# Redesigning a minibinder against a ribonuclease P protein

The surface this binder covered was mostly a long helix, rich in arginine at one end and running into alanine and valine at the other. A strand lay along one side, and a phenylalanine and a proline from another helix along the other. The target was the protein component of ribonuclease P from Methylobacteriaceae. Every structure and binding effect described here was computed, and none was measured.

Target sequence: MSVQRLLKRADFVAAARGRRFHTERMTVQGLRAPVDVPERGLRLGLTLTKKVGHATERNRIRRRLRAAAAVALPPFSSHPIDIVVIGRREAIACPFPILIEDLSRALASVTRPAADGSRGGGGRRSGSRADSLRGDDA

Starting binder, 92 residues: EEEEEETEEDELFLKFFKKLFSYLKKQAKFGEKNYKINKKFKKALEELVKYVKKGEISLDYVEDLKDLLSELFYENPELEKKFDKALKELKQ

Modelled complex:
Amino acid sequence: MSVQRLLKRADFVAAARGRRFHTERMTVQGLRAPVDVPERGLRLGLTLTKKVGHATERNRIRRRLRAAAAVALPPFSSHPIDIVVIGRREAIACPFPILIEDLSRALASVTRPAADGSRGGGGRRSGSRADSLRGDDA
Amino acid sequence: EEEEEETEEDELFLKFFKKLFSYLKKQAKFGEKNYKINKKFKKALEELVKYVKKGEISLDYVEDLKDLLSELFYENPELEKKFDKALKELKQ
């Protein structure tokens, strides 16, 4: 059971419609797979903007985030969810365990069951779901 | 924002990160100098050095590995010494 890569631009765009979790170092988007693709596990996409730094700096952020994902994501690898991690410049030099913690918290947040029964489609306003997840499930 | 594509070098980086992380974590958890894990770590390090000498992994990736593994190296000073010696030799 391994974490697969998200490869298509359309899938990166679609993930923006899912749940979100924000930290100072990253934003994590999670979009559950459609019911008709039940065998798809966790897929990971990573994005950076040119604004976060020069190519060398972006490469360092990317390597750090991928390494952190390799540690944090396996417990969630059976979830049928597309995860996009949007790296921020603050990820470049923070302690590595903080990145792992960010991802672990983000994954716990975006993979939570839909306990509020808000299955209606694109989601609900998150009013009654303050179970400490923050900034998610728009 | 831009999608970042993985390169062949990025795949190699992640491969070595996972190996070294796993060996250091097992060694730290055991709290002992496990000769079997030490041997596996040394072999993975030798392989990494070969990739760097062939130009298939840049030296800055090795420095990033040291940074990412720093807390586990703190708990494994003998393995850290081996890693640091290899890194120093690659810089010469």

In the starting model, the binder's acidic N-terminal loop ran along the target's strand, while its first and third helices covered the long helix. Each new design was made from the best so far, called the working design, and compared with it.

## E4G + F13L

The prediction was that E4G + F13L may render the binder less potent. In the binder's loop, E4 had formed a backbone hydrogen bond with target L46, rested against L48 and made a salt bridge with R62. Glycine only grazed R62. In the first helix, L13 still leaned on target R63 as F13 had, so the loop seemed the likelier cause, though neither change was tested alone. The starting design stayed.

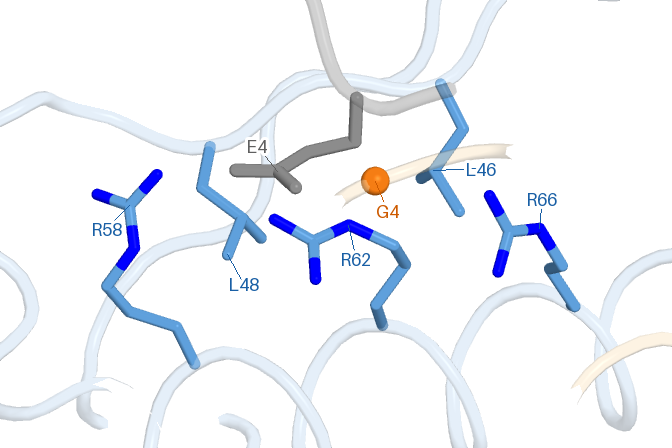
E4G near target L46, L48 and R62, with the old side chain gray, the new one orange and target residues blue. These views use one predicted model apiece and draw its polar contacts as dashes; the discussion ignores those that don't recur across predictions.

## F17L + K18F

Predicted binding under F17L + K18F was severely impaired. On the binder's first helix, F17 had sat against a hydrophobic patch formed by target A67, V71 and F96, with K18 against target A70. The variant could not be placed reliably, so its contacts were unknown. Leucine may have been too small for the patch, but K18F could also have contributed. Both were dropped.

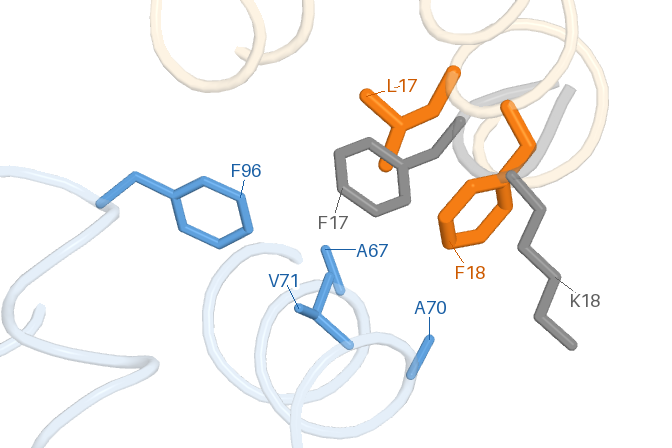
F17L + K18F beside target A67, A70, V71 and F96.

## D64H

The computed verdict on D64H was reduced binding. D64, on the binder's third helix, had formed salt bridges with target R60 and R63. Histidine still touched those arginines but offered no negative charge, which suggested that charge pairing mattered here beyond simple contact. The aspartate stayed.

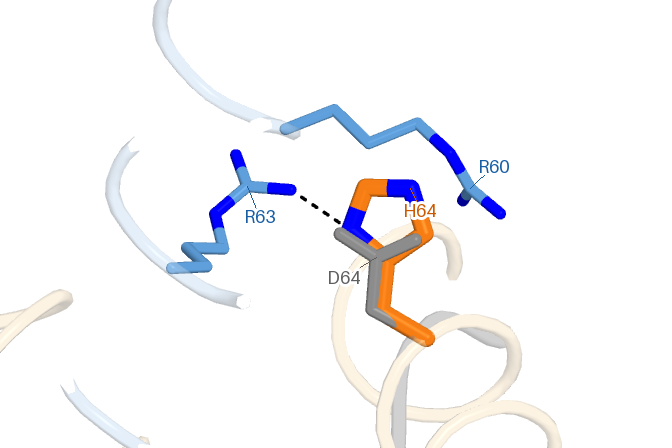
D64H with target R60 and R63.

## E11M

Following E11M, predicted affinity was maintained. The binder's first helix gave up a salt bridge from E11 to target R5, which methionine only brushed. That pairing appeared dispensable, perhaps because binder E6 also engaged R5. The change was not carried forward.

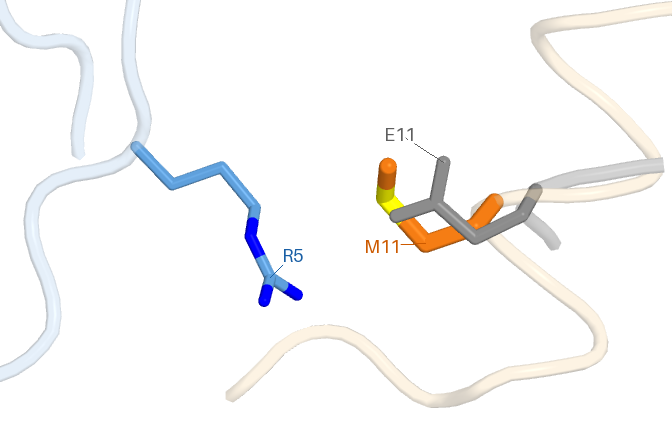
E11M next to target R5.

## E4D + L14F

E4D + L14F was predicted to make the binder less potent. D4 kept the salt bridge to target R62 but lost the backbone hydrogen bond to L46 and the contact with L48. On the first helix, F14 pressed against target R63, R66 and A67, where leucine had made only glancing contact. Possibly the shorter acid could not hold both arginine and strand, and the added packing did not compensate. Neither change was kept.

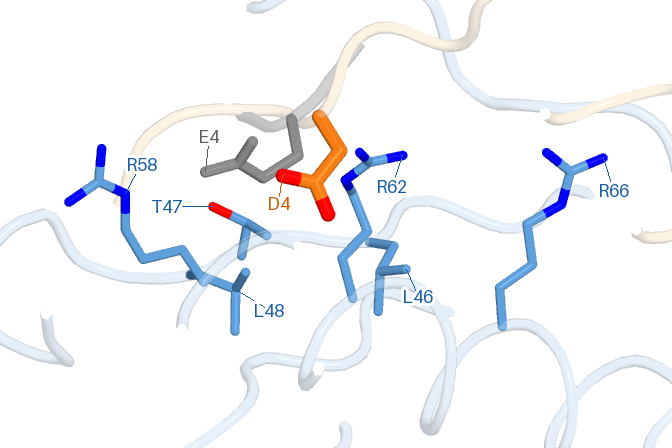
E4D among target L46, L48 and R62.

## F21Y + D60E

Under F21Y + D60E, modelled binding improved. Y21, on the binder's first helix, lay against target V71 just as phenylalanine had, and E60, on the third, preserved the salt bridge to target R63. One change added a hydroxyl and the other lengthened an acid, but the contacts did not explain the gain or assign it to either. This became the working design.

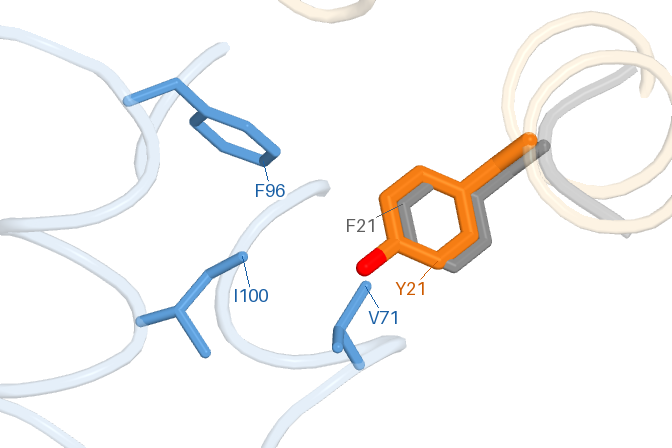
F21Y near target V71, F96 and I100.

## E1N + E71F

The verdict on E1N + E71F was improved binding in the model. At the binder's N-terminus, E1 had touched target T49, whereas N1 found no lasting partner. On the third helix, F71 kept glutamate's contact with target P97 and also reached F96. An aromatic ring suits those nonpolar neighbours and plausibly helped, although its effect was not isolated. Both changes entered the working design.

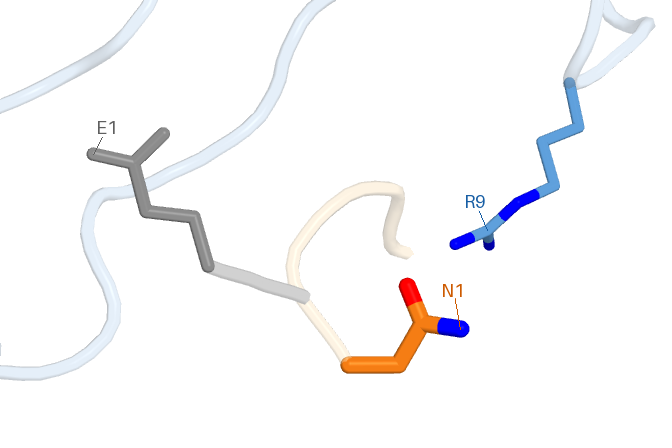
E1N near target R9, with the old binder laid onto the new pose.

## K66Y

After K66Y, expected affinity held level with the working design. Neither lysine nor tyrosine at this position on the binder's third helix engaged the target consistently, so the new ring apparently had nothing to grip. Lysine was retained.

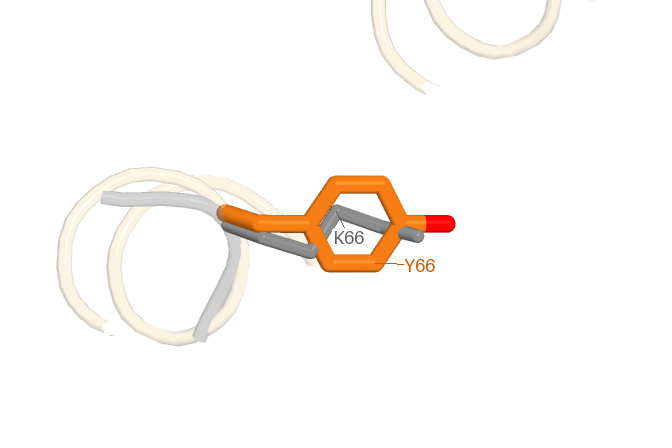
K66Y, with no target residue close enough to draw.

## L14F + D67T

By prediction, L14F + D67T may leave the binder less potent. F14 added target A67 to leucine's contact with R66, and binder E11 gained a salt bridge to R66. On the third helix, however, D67 had paired with target R60 and R64, which neutral threonine scarcely reached. Lost charge was a plausible cause, but L14F had now appeared in two weaker predictions and could not be cleared. The pair was set aside.

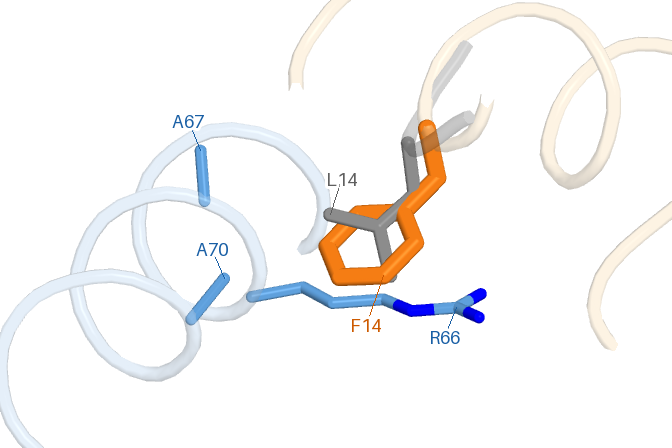
L14F beside target R66, A67 and A70.

## K40N

Computed binding under K40N was preserved. Position 40 sat on the binder's second helix, and neither side chain had a stable contact with the target. Removing a positive charge there seemed to matter little, and the working design stood.

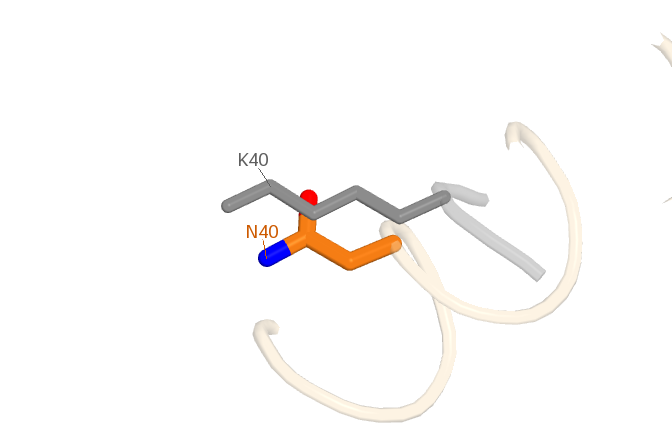
K40N, with no target residue within drawing range.

## Y61Q

For Y61Q, the predicted verdict was unchanged binding. Y61, on the binder's third helix, had lain against target R63 and hydrogen-bonded to it. Glutamine kept the contact without the bond, suggesting that neither the ring nor that bond brought much net benefit. The change was not adopted.

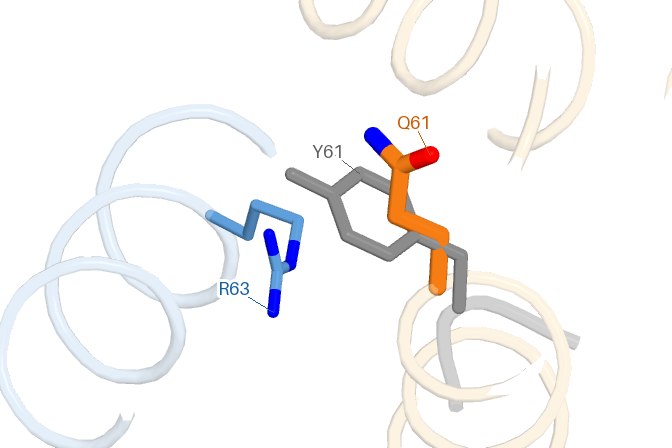
Y61Q next to target R63.

## F13I + D64L

Following F13I + D64L, predicted affinity fell sharply. I13 lost the hold that F13 had on target R63. L64 touched R63 but could not replace aspartate's salt bridges to target R60 and R63. Binder E60 also lost its bridge to R63, while binder D10 gained one and L68 reached target A67. Disturbing both packing and charge around R63 probably cost more than these adjustments recovered. Both changes were discarded.

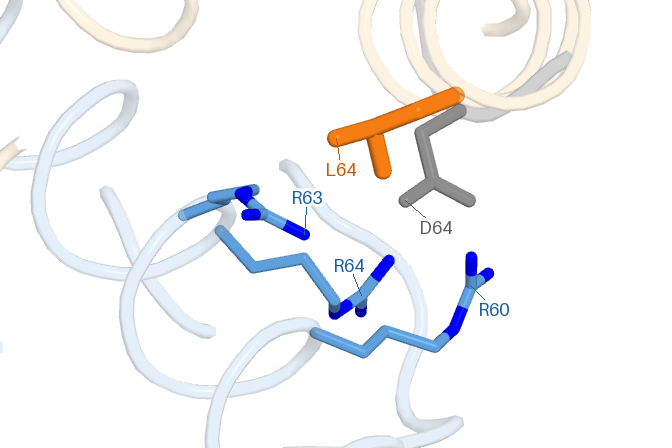
D64L among target R60, R63 and R64.

## Y61A

Y61A was predicted to render the binder more potent. Alanine still touched target R63, without tyrosine's hydrogen bond. Around it, binder E9 gained a salt bridge to R63 and binder D64 settled against target R60 and R63, although D67 lost its bridge to target R64. Since glutamine had made no difference, a much smaller side chain may have been needed to let the acids close in. A61 joined the working design.

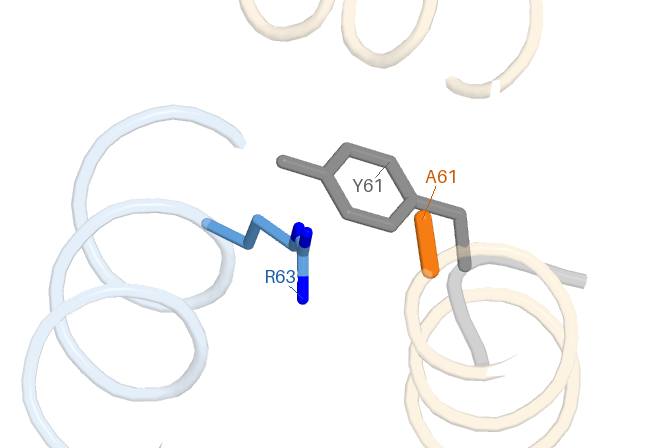
Y61A beside target R63.

## F13Q + F17D

Modelled binding under F13Q + F17D was greatly impaired, and no dependable pose emerged. The binder's first helix lost the ring that had met target R63 and the ring that had covered target A67, V71 and F96. Putting a charge against that nonpolar patch was probably costly, even on so basic a target. The working design kept both phenylalanines.

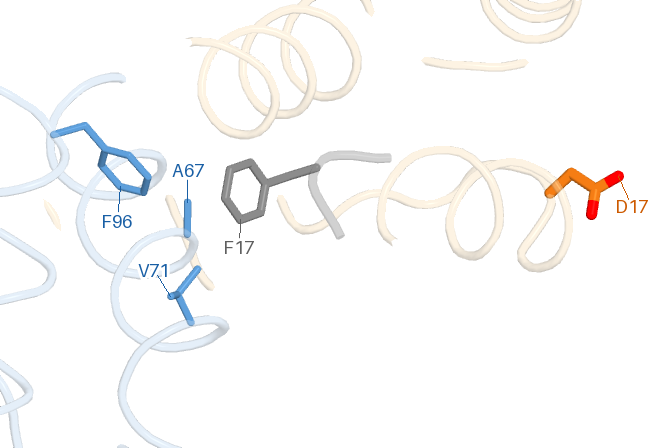
F17D near target A67, V71 and F96, with the variant laid onto the earlier design's pose.

## F13S + E60V

The computed verdict on F13S + E60V was much reduced binding. In the working design, F13 rested on target R63 and E60 now lay against target T56. The variant's placement was too uncertain to read contacts from. Serine lacks a broad face to lay against arginine, and valine removes an acid near a basic surface, so either could have hurt. Neither was kept.

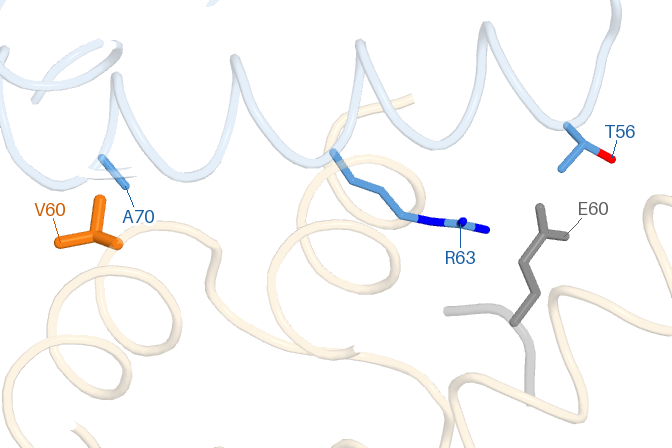
E60V with target T56, R63 and A70, the variant overlaid on the earlier design's pose.

## E3D + F17K

With E3D + F17K, expected affinity dropped steeply, and the model found no trustworthy arrangement. E3, in the binder's loop, had only skimmed target L46 and T47, whereas F17 had covered the hydrophobic patch. A charged lysine at that patch was therefore the stronger suspect. The working design was unchanged.

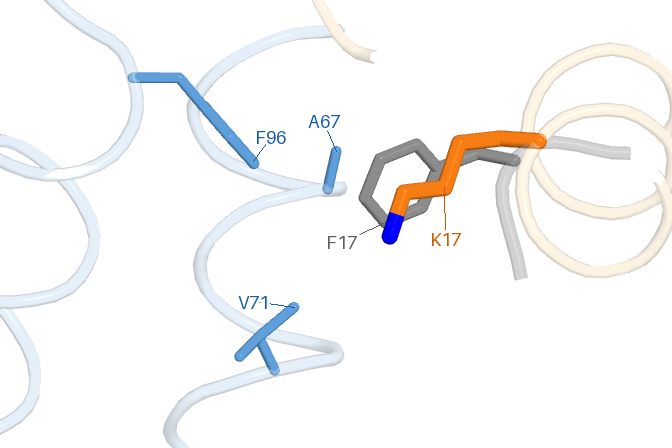
F17K with target A67, V71 and F96.

## F17I + L68Q

The model suggested that F17I + L68Q may make the binder far less potent. I17 kept target A67 and F96 but lost V71. On the third helix, Q68 touched target R64 and F96 as leucine had, while binder D64 no longer nestled against target R63. A smaller side chain and a polar amide probably covered the hydrophobic surface poorly, though their shares were unknown. Both were rejected.

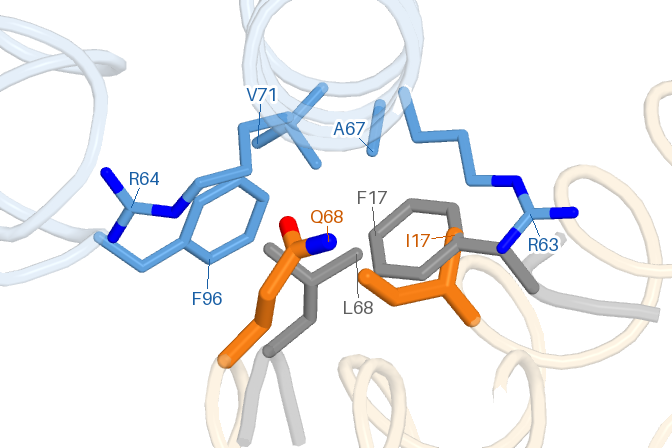
F17I + L68Q among target R64, A67, V71 and F96.

## E6K + F17Y

Predicted binding under E6K + F17Y was heavily impaired. In the binder's loop, E6 had formed salt bridges with target R5 and R66; lysine merely touched R5 and L7. Y17 kept target A67 and F96 but lost V71. Binder K18 and F71 also lost target A70 and F96, respectively, while binder E2 gained a backbone hydrogen bond to target T47. Charge reversal, the added hydroxyl or both could have been responsible. Neither change was adopted.

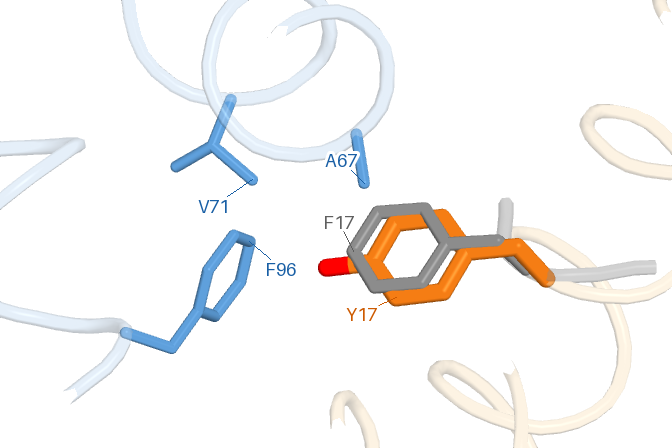
F17Y beside target A67, V71 and F96.

## The final design: E1N + F21Y + D60E + Y61A + E71F

The best design was the one completed by Y61A. It was predicted to bind far better than the start, with a confidently modelled interface.

Final sequence: NEEEEETEEDELFLKFFKKLYSYLKKQAKFGEKNYKINKKFKKALEELVKYVKKGEISLEAVEDLKDLLSFLFYENPELEKKFDKALKELKQ

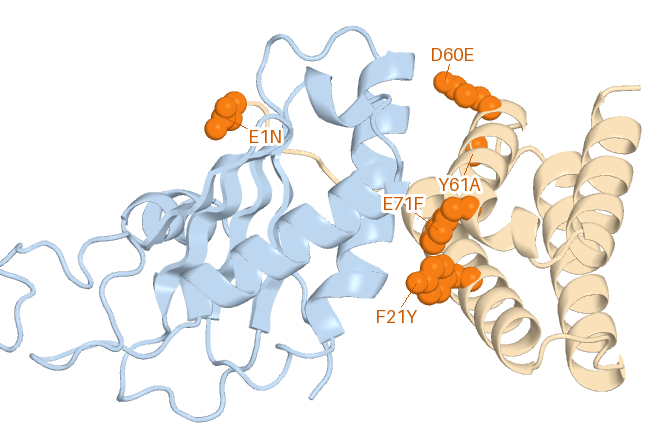
The final complex, with the target pale blue, the binder pale orange and side chains that differ from the start as orange spheres.

## What this target wants from a binder

The predictions favored acids facing the target's arginines. Binder D64, paired with target R60 and R63, had the clearest support. Binder E4, E6 and D67 also looked important, though they were changed only alongside other residues. Backbone hydrogen bonds from binder E2 and E4 tied the loop to the target's strand.

Over the hydrophobic patch, the predictions favored binder F17 against target A67, V71 and F96, flanked by binder Y21, L68 and F71. Beside target R63, they favored phenylalanine at binder position 13 and a small alanine at 61.

They argued against removing or reversing the central negative charges, shortening E4, or bringing polar groups to the patch. Every design that replaced F13 was predicted to bind worse, and every one that replaced F17 far worse, although each carried a second change. The substitutions tried at binder positions 11, 40 and 66 made little predicted difference.